The target is a bacterial protein containing a HEPN domain, and the sequence shown may be only one domain of it. The binder is a nanobody, numbered sequentially along its chain and not by an antibody scheme.

Target sequence: MDEQTIELAKYRIEKAREELQAAKYLLEKDIIKSALSSSYYSIFHSARALLVFKKLDSKKHSGVISFFNKEYVKMGLIDEKAKDILTKAFQIRVESDYVDFYVASIEEAKEQINNAEFFLNEILSFIKNHYNIGL

Starting nanobody: EVQLVESGGGLVQAGGSLRLFCAASGFTISSYAIAWLRQAPGKRREWVALIINDYLTNYADSVKDRFTISRDNAKNTVSLQMNSLKPEDTAIYFCARIHDMRLDLWGQGTQVTVSS

Predicted starting complex, target first:
Amino acid sequence: MDEQTIELAKYRIEKAREELQAAKYLLEKDIIKSALSSSYYSIFHSARALLVFKKLDSKKHSGVISFFNKEYVKMGLIDEKAKDILTKAFQIRVESDYVDFYVASIEEAKEQINNAEFFLNEILSFIKNHYNIGL
Amino acid sequence: EVQLVESGGGLVQAGGSLRLFCAASGFTISSYAIAWLRQAPGKRREWVALIINDYLTNYADSVKDRFTISRDNAKNTVSLQMNSLKPEDTAIYFCARIHDMRLDLWGQGTQVTVSS
């Protein structure tokens, strides 16, 4: 595994950690919509970090989600729960910009933060077990 | 000109089924995530279903296991199969395109009325 791949994956994991921590702080301050957004970006950067090991990326968020599903979930390497978390987080992120349609709740934000933490830990565990790299 | 046009709405008895269609013009529908939303009288518009591709779909809890979103790339359409319909499903149904994390294109909607 080359150094550039590991460094890029590490960078994206650090972005995911930062977004997860931001989501927790934003929820504590009752800034619920922003907490939901940061929860999504934590999940998104976690997925992008994994895709570095297959040298895959996309300019579109939906492209990243599609690569993650095709290369890891459909292949039986990562459980479908991770795919469901990523897809739901994407939907909430899109929906949450439309205040006429979306009513954000503290309960939903807590759930999404828990999902983001679970997703990050699943990705880190997979990278360690499958690629033998601790990030 | 880019457009989304919904069709297939109508009046149906509770327990019945309908299939809605969302036809895209001026762009390739498979290049985008597509959502179905609905708005009942006096209520907020709500999310119903999402398709990113044939294997990546999501549903509102209230319609899960009753509704199925799918895509036909050859016809450039997304459809919503609605089974076991309830009076609570009565609404105008809209499809929308997701571009850059935004709902940037909407159809005009199709009315679904479910009688008891």

The site is mostly helical. One stretch of the target presents K60, H61, S62, I65, S66 and N69, while another presents T87, F90, Q91, R93 and V94 before running into a loop that carries Y98 and F101. The nanobody's CDR1 reaches target K60, CDR2 lies across both stretches, and CDR3 covers the area around target F90 and V94. Framework side chains meet the loop and the helix leading into it.

All structures and effects described here come from comparing computed models, and none is measured. Each mutant is built on the working design, the best one up to that point, and is judged against it.

The first mutant is N53D + L56V, both in CDR2. Binder N53 hydrogen-bonds to target S66, and L56 rests against target I65, S66, N69 and K83. The modelled interaction gets stronger, and this becomes the working design. D53 keeps the hydrogen bond, while V56 settles on target N69 and T87. A compact side chain may sit more easily here, and an acid may suit the nearby lysines, but neither edit is tested alone.

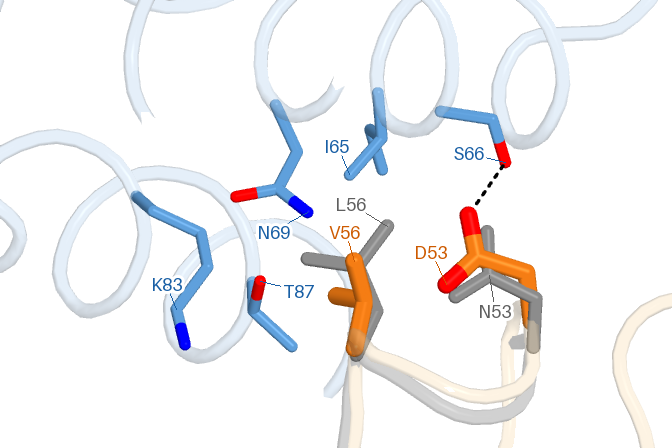
L56V and N53D beside target I65, S66, N69, K83 and T87, with old side chains in gray, new ones in orange and target residues in blue. Only one of the repeated predictions is pictured each time, with dashes for its possible hydrogen bonds; a bond that most other predictions lack is treated as absent in the text.

In I52S + L103F, the binder gives up an isoleucine lying against target S62, I65 and F90 and a leucine lying against target V94 and Y98. This mutant is predicted to bind far worse. The model cannot place it with confidence, so its contacts are unknown. Lost hydrophobic surface at 52 or crowding at 103 could be responsible.

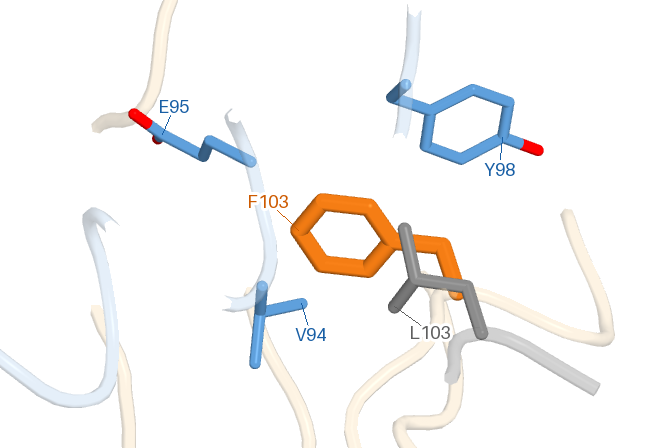
L103F with target V94, E95 and Y98.

Y32H + D53S replaces a tyrosine that only grazes target K60 and the aspartate bonded to target S66. Predicted binding is about the same, and the working design stays. H32 remains marginal, and S53 only brushes S66, which suggests that the hydrogen bond is dispensable.

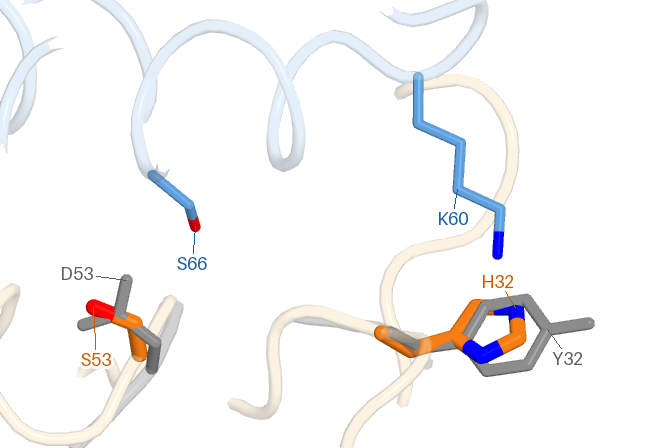
D53S and Y32H near target K60 and S66.

S31M + D53W alters two polar contacts, from the backbone of binder S31 to target K60 and from D53 to target S66. The modelled interaction weakens. Both hydrogen bonds go, and W53 spreads over target K60, G63 and S66. Binder Y55 and V56 also lose their contacts with target K74 and T87, respectively, so the bulky ring may be displacing CDR2.

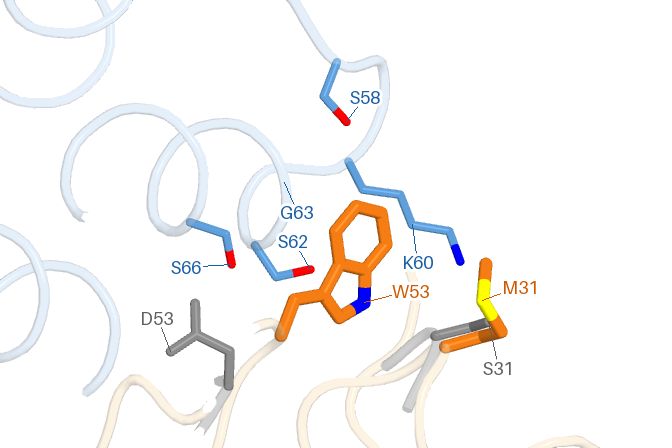
D53W and S31M beside target S58, K60, S62, G63 and S66.

D53S + N58V again removes the bond to target S66, along with an asparagine in light contact with target T87, K88 and Q91. The mutant is predicted to bind worse, although V58 now packs against T87. Since D53S was tolerated earlier, valine is the likelier cause, perhaps because it cannot hydrogen-bond to these polar neighbours.

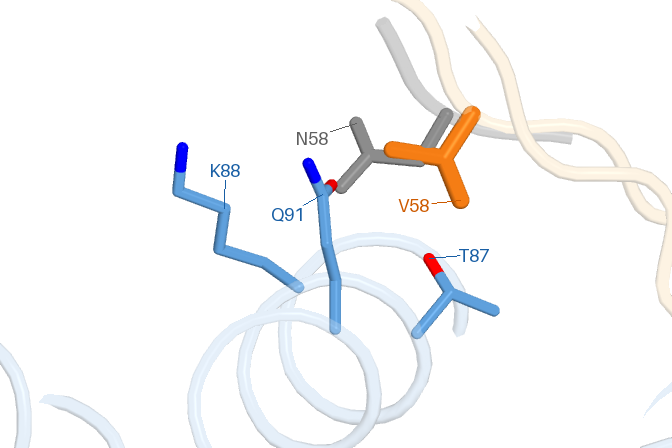
N58V with target T87, K88 and Q91.

N58Y + L103G changes the same asparagine and the leucine that meets target V94 and Y98. Here the modelled interaction gets much weaker. Y58 lies against target K88 and Q91, but G103 scarcely reaches Y98, and binder I98 loses target F90. Glycine probably strips away hydrophobic cover and loosens CDR3, though the tyrosine may share the blame.

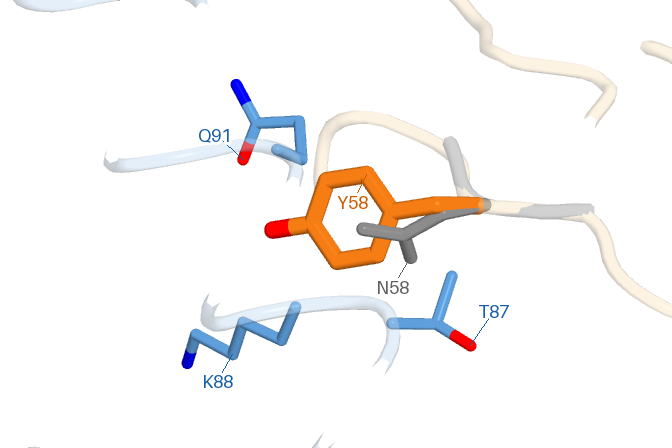
N58Y with target T87, K88 and Q91.

With T57V + L103P, the edits fall on a threonine that skims target T87 and on that leucine over target V94 and Y98. Predicted binding is far worse. Both new residues keep the same neighbours, so the contacts do not explain the loss. Proline restricts the backbone and lacks an amide hydrogen, which could matter where the starting leucine makes a backbone hydrogen bond to target Y98.

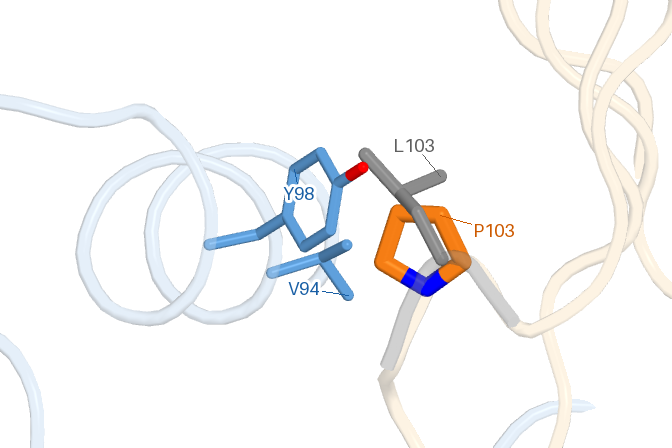
L103P against target V94 and Y98.

Y32W + Y55I exchanges two binder tyrosines, the first barely reaching target K60 and the second resting on target K74. The result is a weaker modelled interaction. W32 now packs on K60 and I55 still meets K74, leaving no evident reason for the decline.

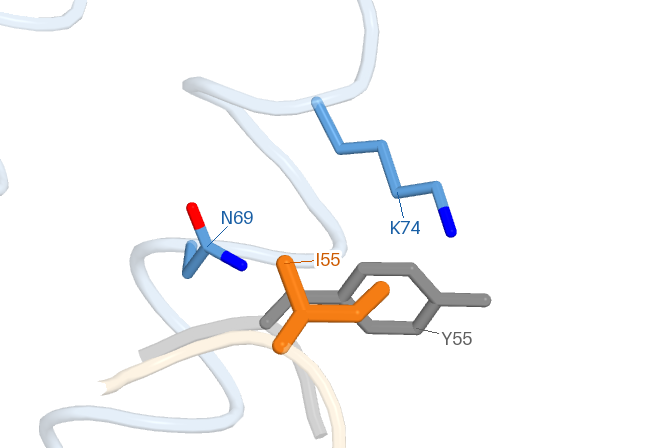
Y55I near target N69 and K74.

L50V + I52L reshapes two binder residues that contact target F90, with I52 also covering target S62 and I65. Conservative as the edits look, the mutant is predicted to bind far worse. V50 loses F90 and only grazes target Q91, while L52 keeps the isoleucine's partners. The patch seems to depend on side-chain length and branching as well as hydrophobicity.

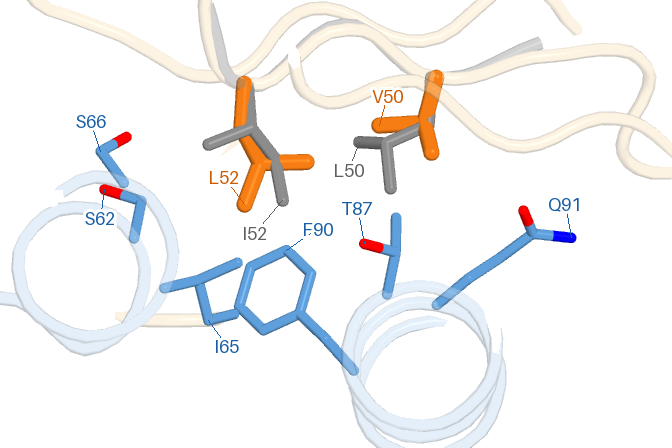
I52L and L50V among target S62, I65, S66, T87, F90 and Q91.

S31R + N58S edits the serine whose backbone bonds to target K60 and the asparagine beside target T87, K88 and Q91. The modelled interaction is essentially unchanged, and the edits are not kept. Binder S58 forms a hydrogen bond to Q91, while R31 retains the backbone bond but brings a positive charge close to K60. These effects may cancel, or both may be small.

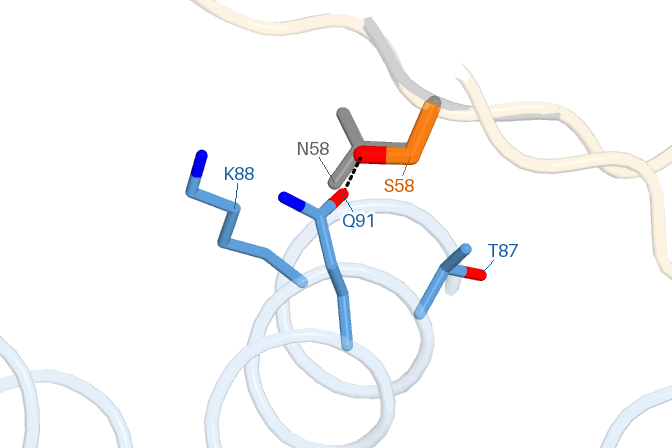
N58S with target T87, K88 and Q91.

V56Y + I98Y puts tyrosines in place of the binder's valine on target N69 and T87 and its isoleucine on target F90 and V94. Predicted binding falls sharply. No reliable arrangement of the complex emerges, so crowding by one or both rings is only a guess.

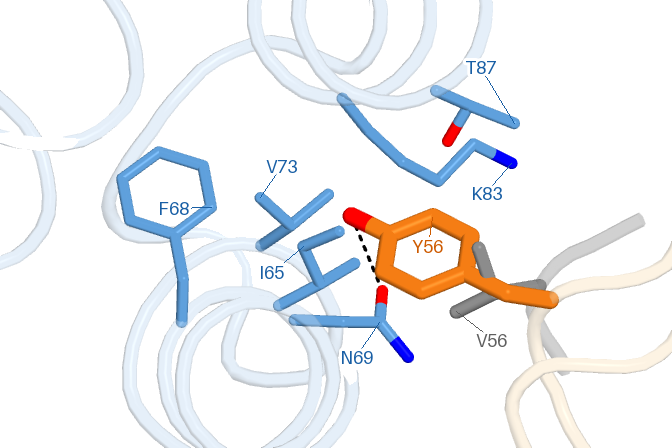
V56Y among target I65, F68, N69, V73, K83 and T87.

V56H + M101F changes that valine again, together with the CDR3 methionine nestled among target Y40, H61, F90 and R93. The modelled interaction becomes much weaker. H56 adds target I65 and K83, and the new phenylalanine adds target V94, but binder L50 loses F90 and binder L103 loses V94. The rigid rings may make their contacts by pushing other parts of the nanobody out of place.

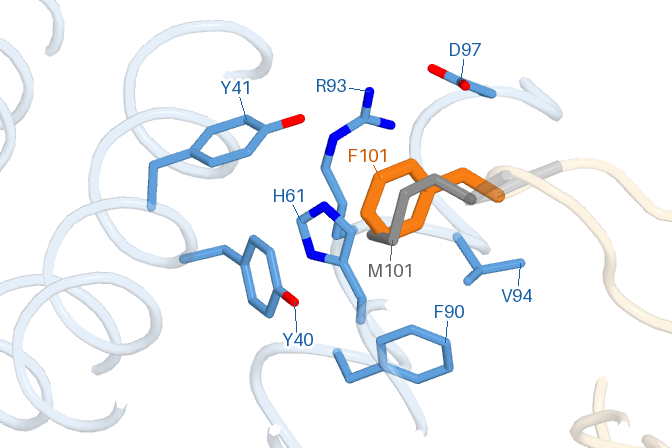
M101F among target Y40, Y41, H61, F90, R93, V94 and D97.

I52W + Y55N replaces the isoleucine over target S62, I65 and F90 and the tyrosine on target K74. This mutant is predicted to bind far worse. W52 touches the same residues, while N55 finds no lasting partner. Binder S31, L50 and V56 lose their contacts with target K60, F90 and T87, respectively, as might happen if tryptophan wedged the surfaces apart.

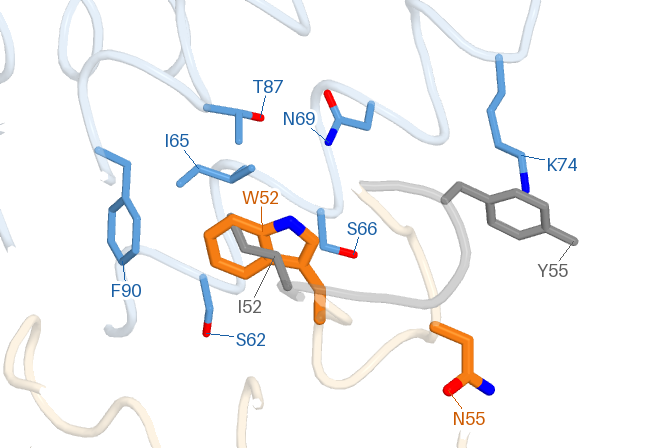
I52W and Y55N with target S62, I65, S66, N69, K74, T87 and F90.

I52T + N58S revisits that isoleucine and the asparagine near target T87, K88 and Q91. The modelled interaction gets weaker. T52 keeps S62 and hydrogen-bonds to target S66 but gives up I65 and F90. Binder S58 bonds to T87, and binder D53 switches to a salt bridge with target K60. Because N58S was tolerated before, the likely cause is hydrophobic packing lost at 52, which the new polar contacts fail to replace.

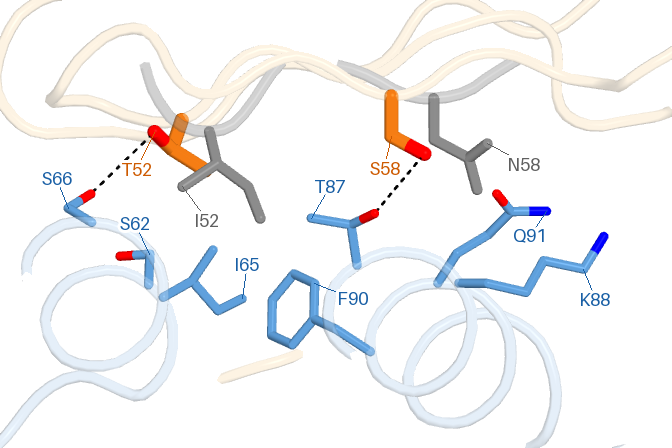
I52T and N58S with target S62, I65, S66, T87, K88, F90 and Q91.

S31D + M101L acts on the serine whose backbone bonds to target K60 and the methionine among target Y40, H61, F90 and R93. The mutant is predicted to bind better and becomes the working design. D31 keeps the backbone bond, and L101 retains the methionine's partners while adding target V94. Binder A33 and R44 also gain contacts with target F90 and V103, respectively. Leucine may fill the pocket with less flexibility to lose, and aspartate may complement K60's charge, though no salt bridge appears. The gain belongs to the pair.

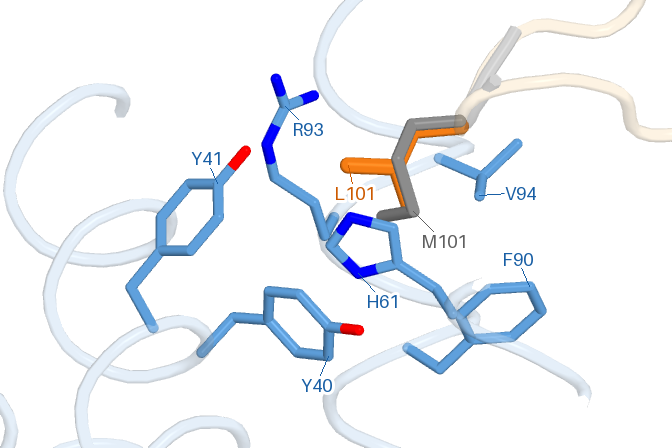
M101L among target Y40, Y41, H61, F90, R93 and V94.

A33P + Y55G changes the alanine now touching target F90 and the tyrosine on target K74. Predicted binding holds about level, so the working design stands. P33 meets target S62 as well as F90, and the backbone of G55 hydrogen-bonds to target K83. The tyrosine's contact appears replaceable, at least alongside these gains.

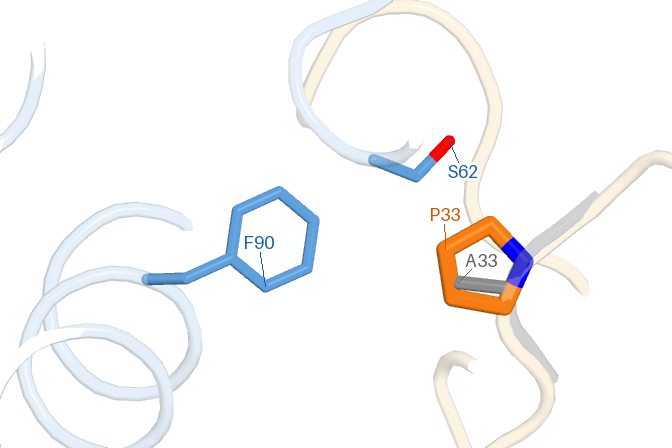
A33P against target S62 and F90.

I52L + L101F edits the isoleucine on target S62, I65 and F90 and the leucine enclosed by target Y40, H61, F90, R93 and V94. The modelled interaction is much weaker. Both replacements keep their neighbours, although binder A33 loses F90 and binder R44 loses target V99 and V103. Each substitution has already featured in a large predicted loss, so a poor fit at either position is plausible.

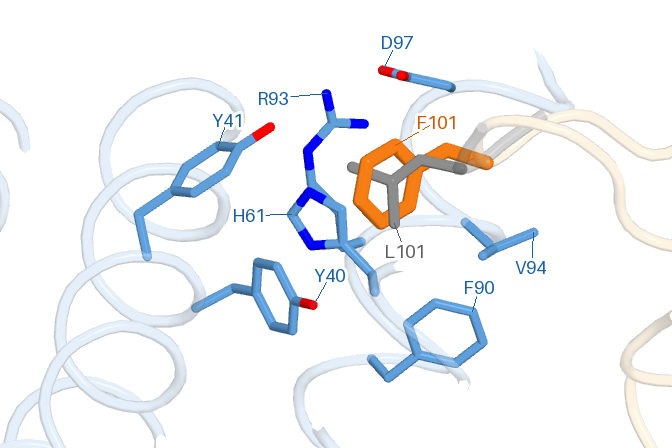
L101F among target Y40, Y41, H61, F90, R93, V94 and D97.

D53N + L101V restores the original asparagine opposite target S66 and shortens the leucine in that same pocket. The mutant is predicted to bind worse. N53 keeps the hydrogen bond, but V101 reaches only target H61, F90 and R93, losing Y40 and V94. Valine probably underfills the pocket, though removing the charge at 53 may contribute.

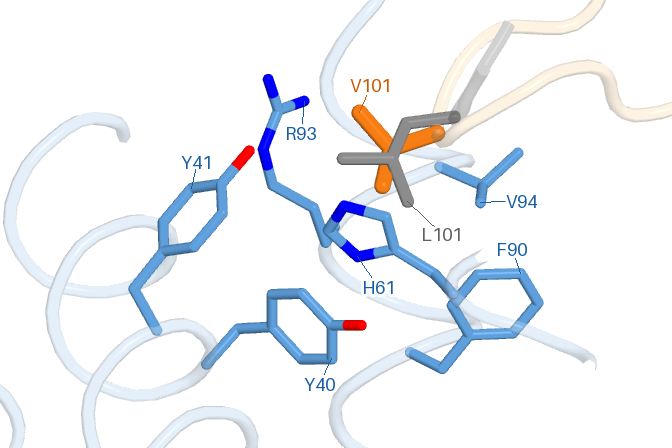
L101V among target Y40, Y41, H61, F90, R93 and V94.

The best design overall carries S31D + N53D + L56V + M101L. It is predicted to bind far better than the starting nanobody, and its interface is modelled with confidence.

Final nanobody: EVQLVESGGGLVQAGGSLRLFCAASGFTISDYAIAWLRQAPGKRREWVALIIDDYVTNYADSVKDRFTISRDNAKNTVSLQMNSLKPEDTAIYFCARIHDLRLDLWGQGTQVTVSS

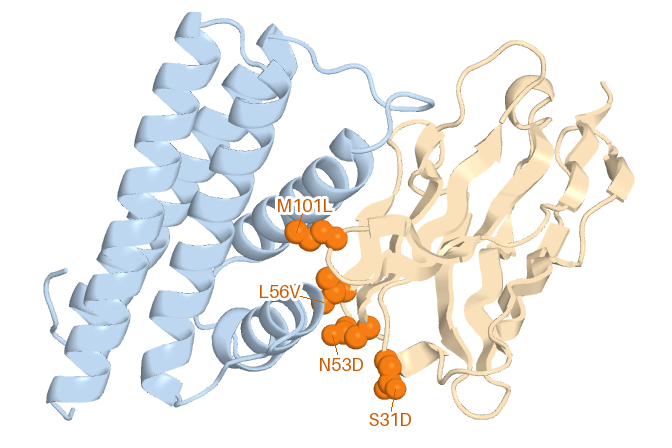
The whole final complex, with the target in pale blue, the binder in pale orange and the side chains that differ from the start as orange spheres.

The predictions favor a closely fitted aliphatic surface around target F90 and V94, supplied by binder L50, I52, I98, L101 and L103. Position 52 does best as isoleucine, reaching both target I65 and F90, and position 103 as leucine, covering target V94 and Y98. At 101, leucine seems large enough to span the pocket from target Y40 to V94 without the bulk of a ring. Every mutant that makes one of these positions aromatic, polar or smaller than leucine is predicted to bind worse, though each carries a second edit. Binder L37, R44, R45 and W106 meet target F101, and W47 lies on target Q91, V94 and E95, but these framework positions remain untested.

Around this core, the models favor a compact valine at 56 and a small polar residue at 58, facing target T87 and Q91. Aspartates at 31 and 53 suit the area around target K60 and S66, although both positions tolerate some alternatives. What to avoid is trading hydrophobic packing at the centre for hydrogen bonds, or adding bulk merely to touch more of the target, since extra contacts often accompany weaker predicted binding.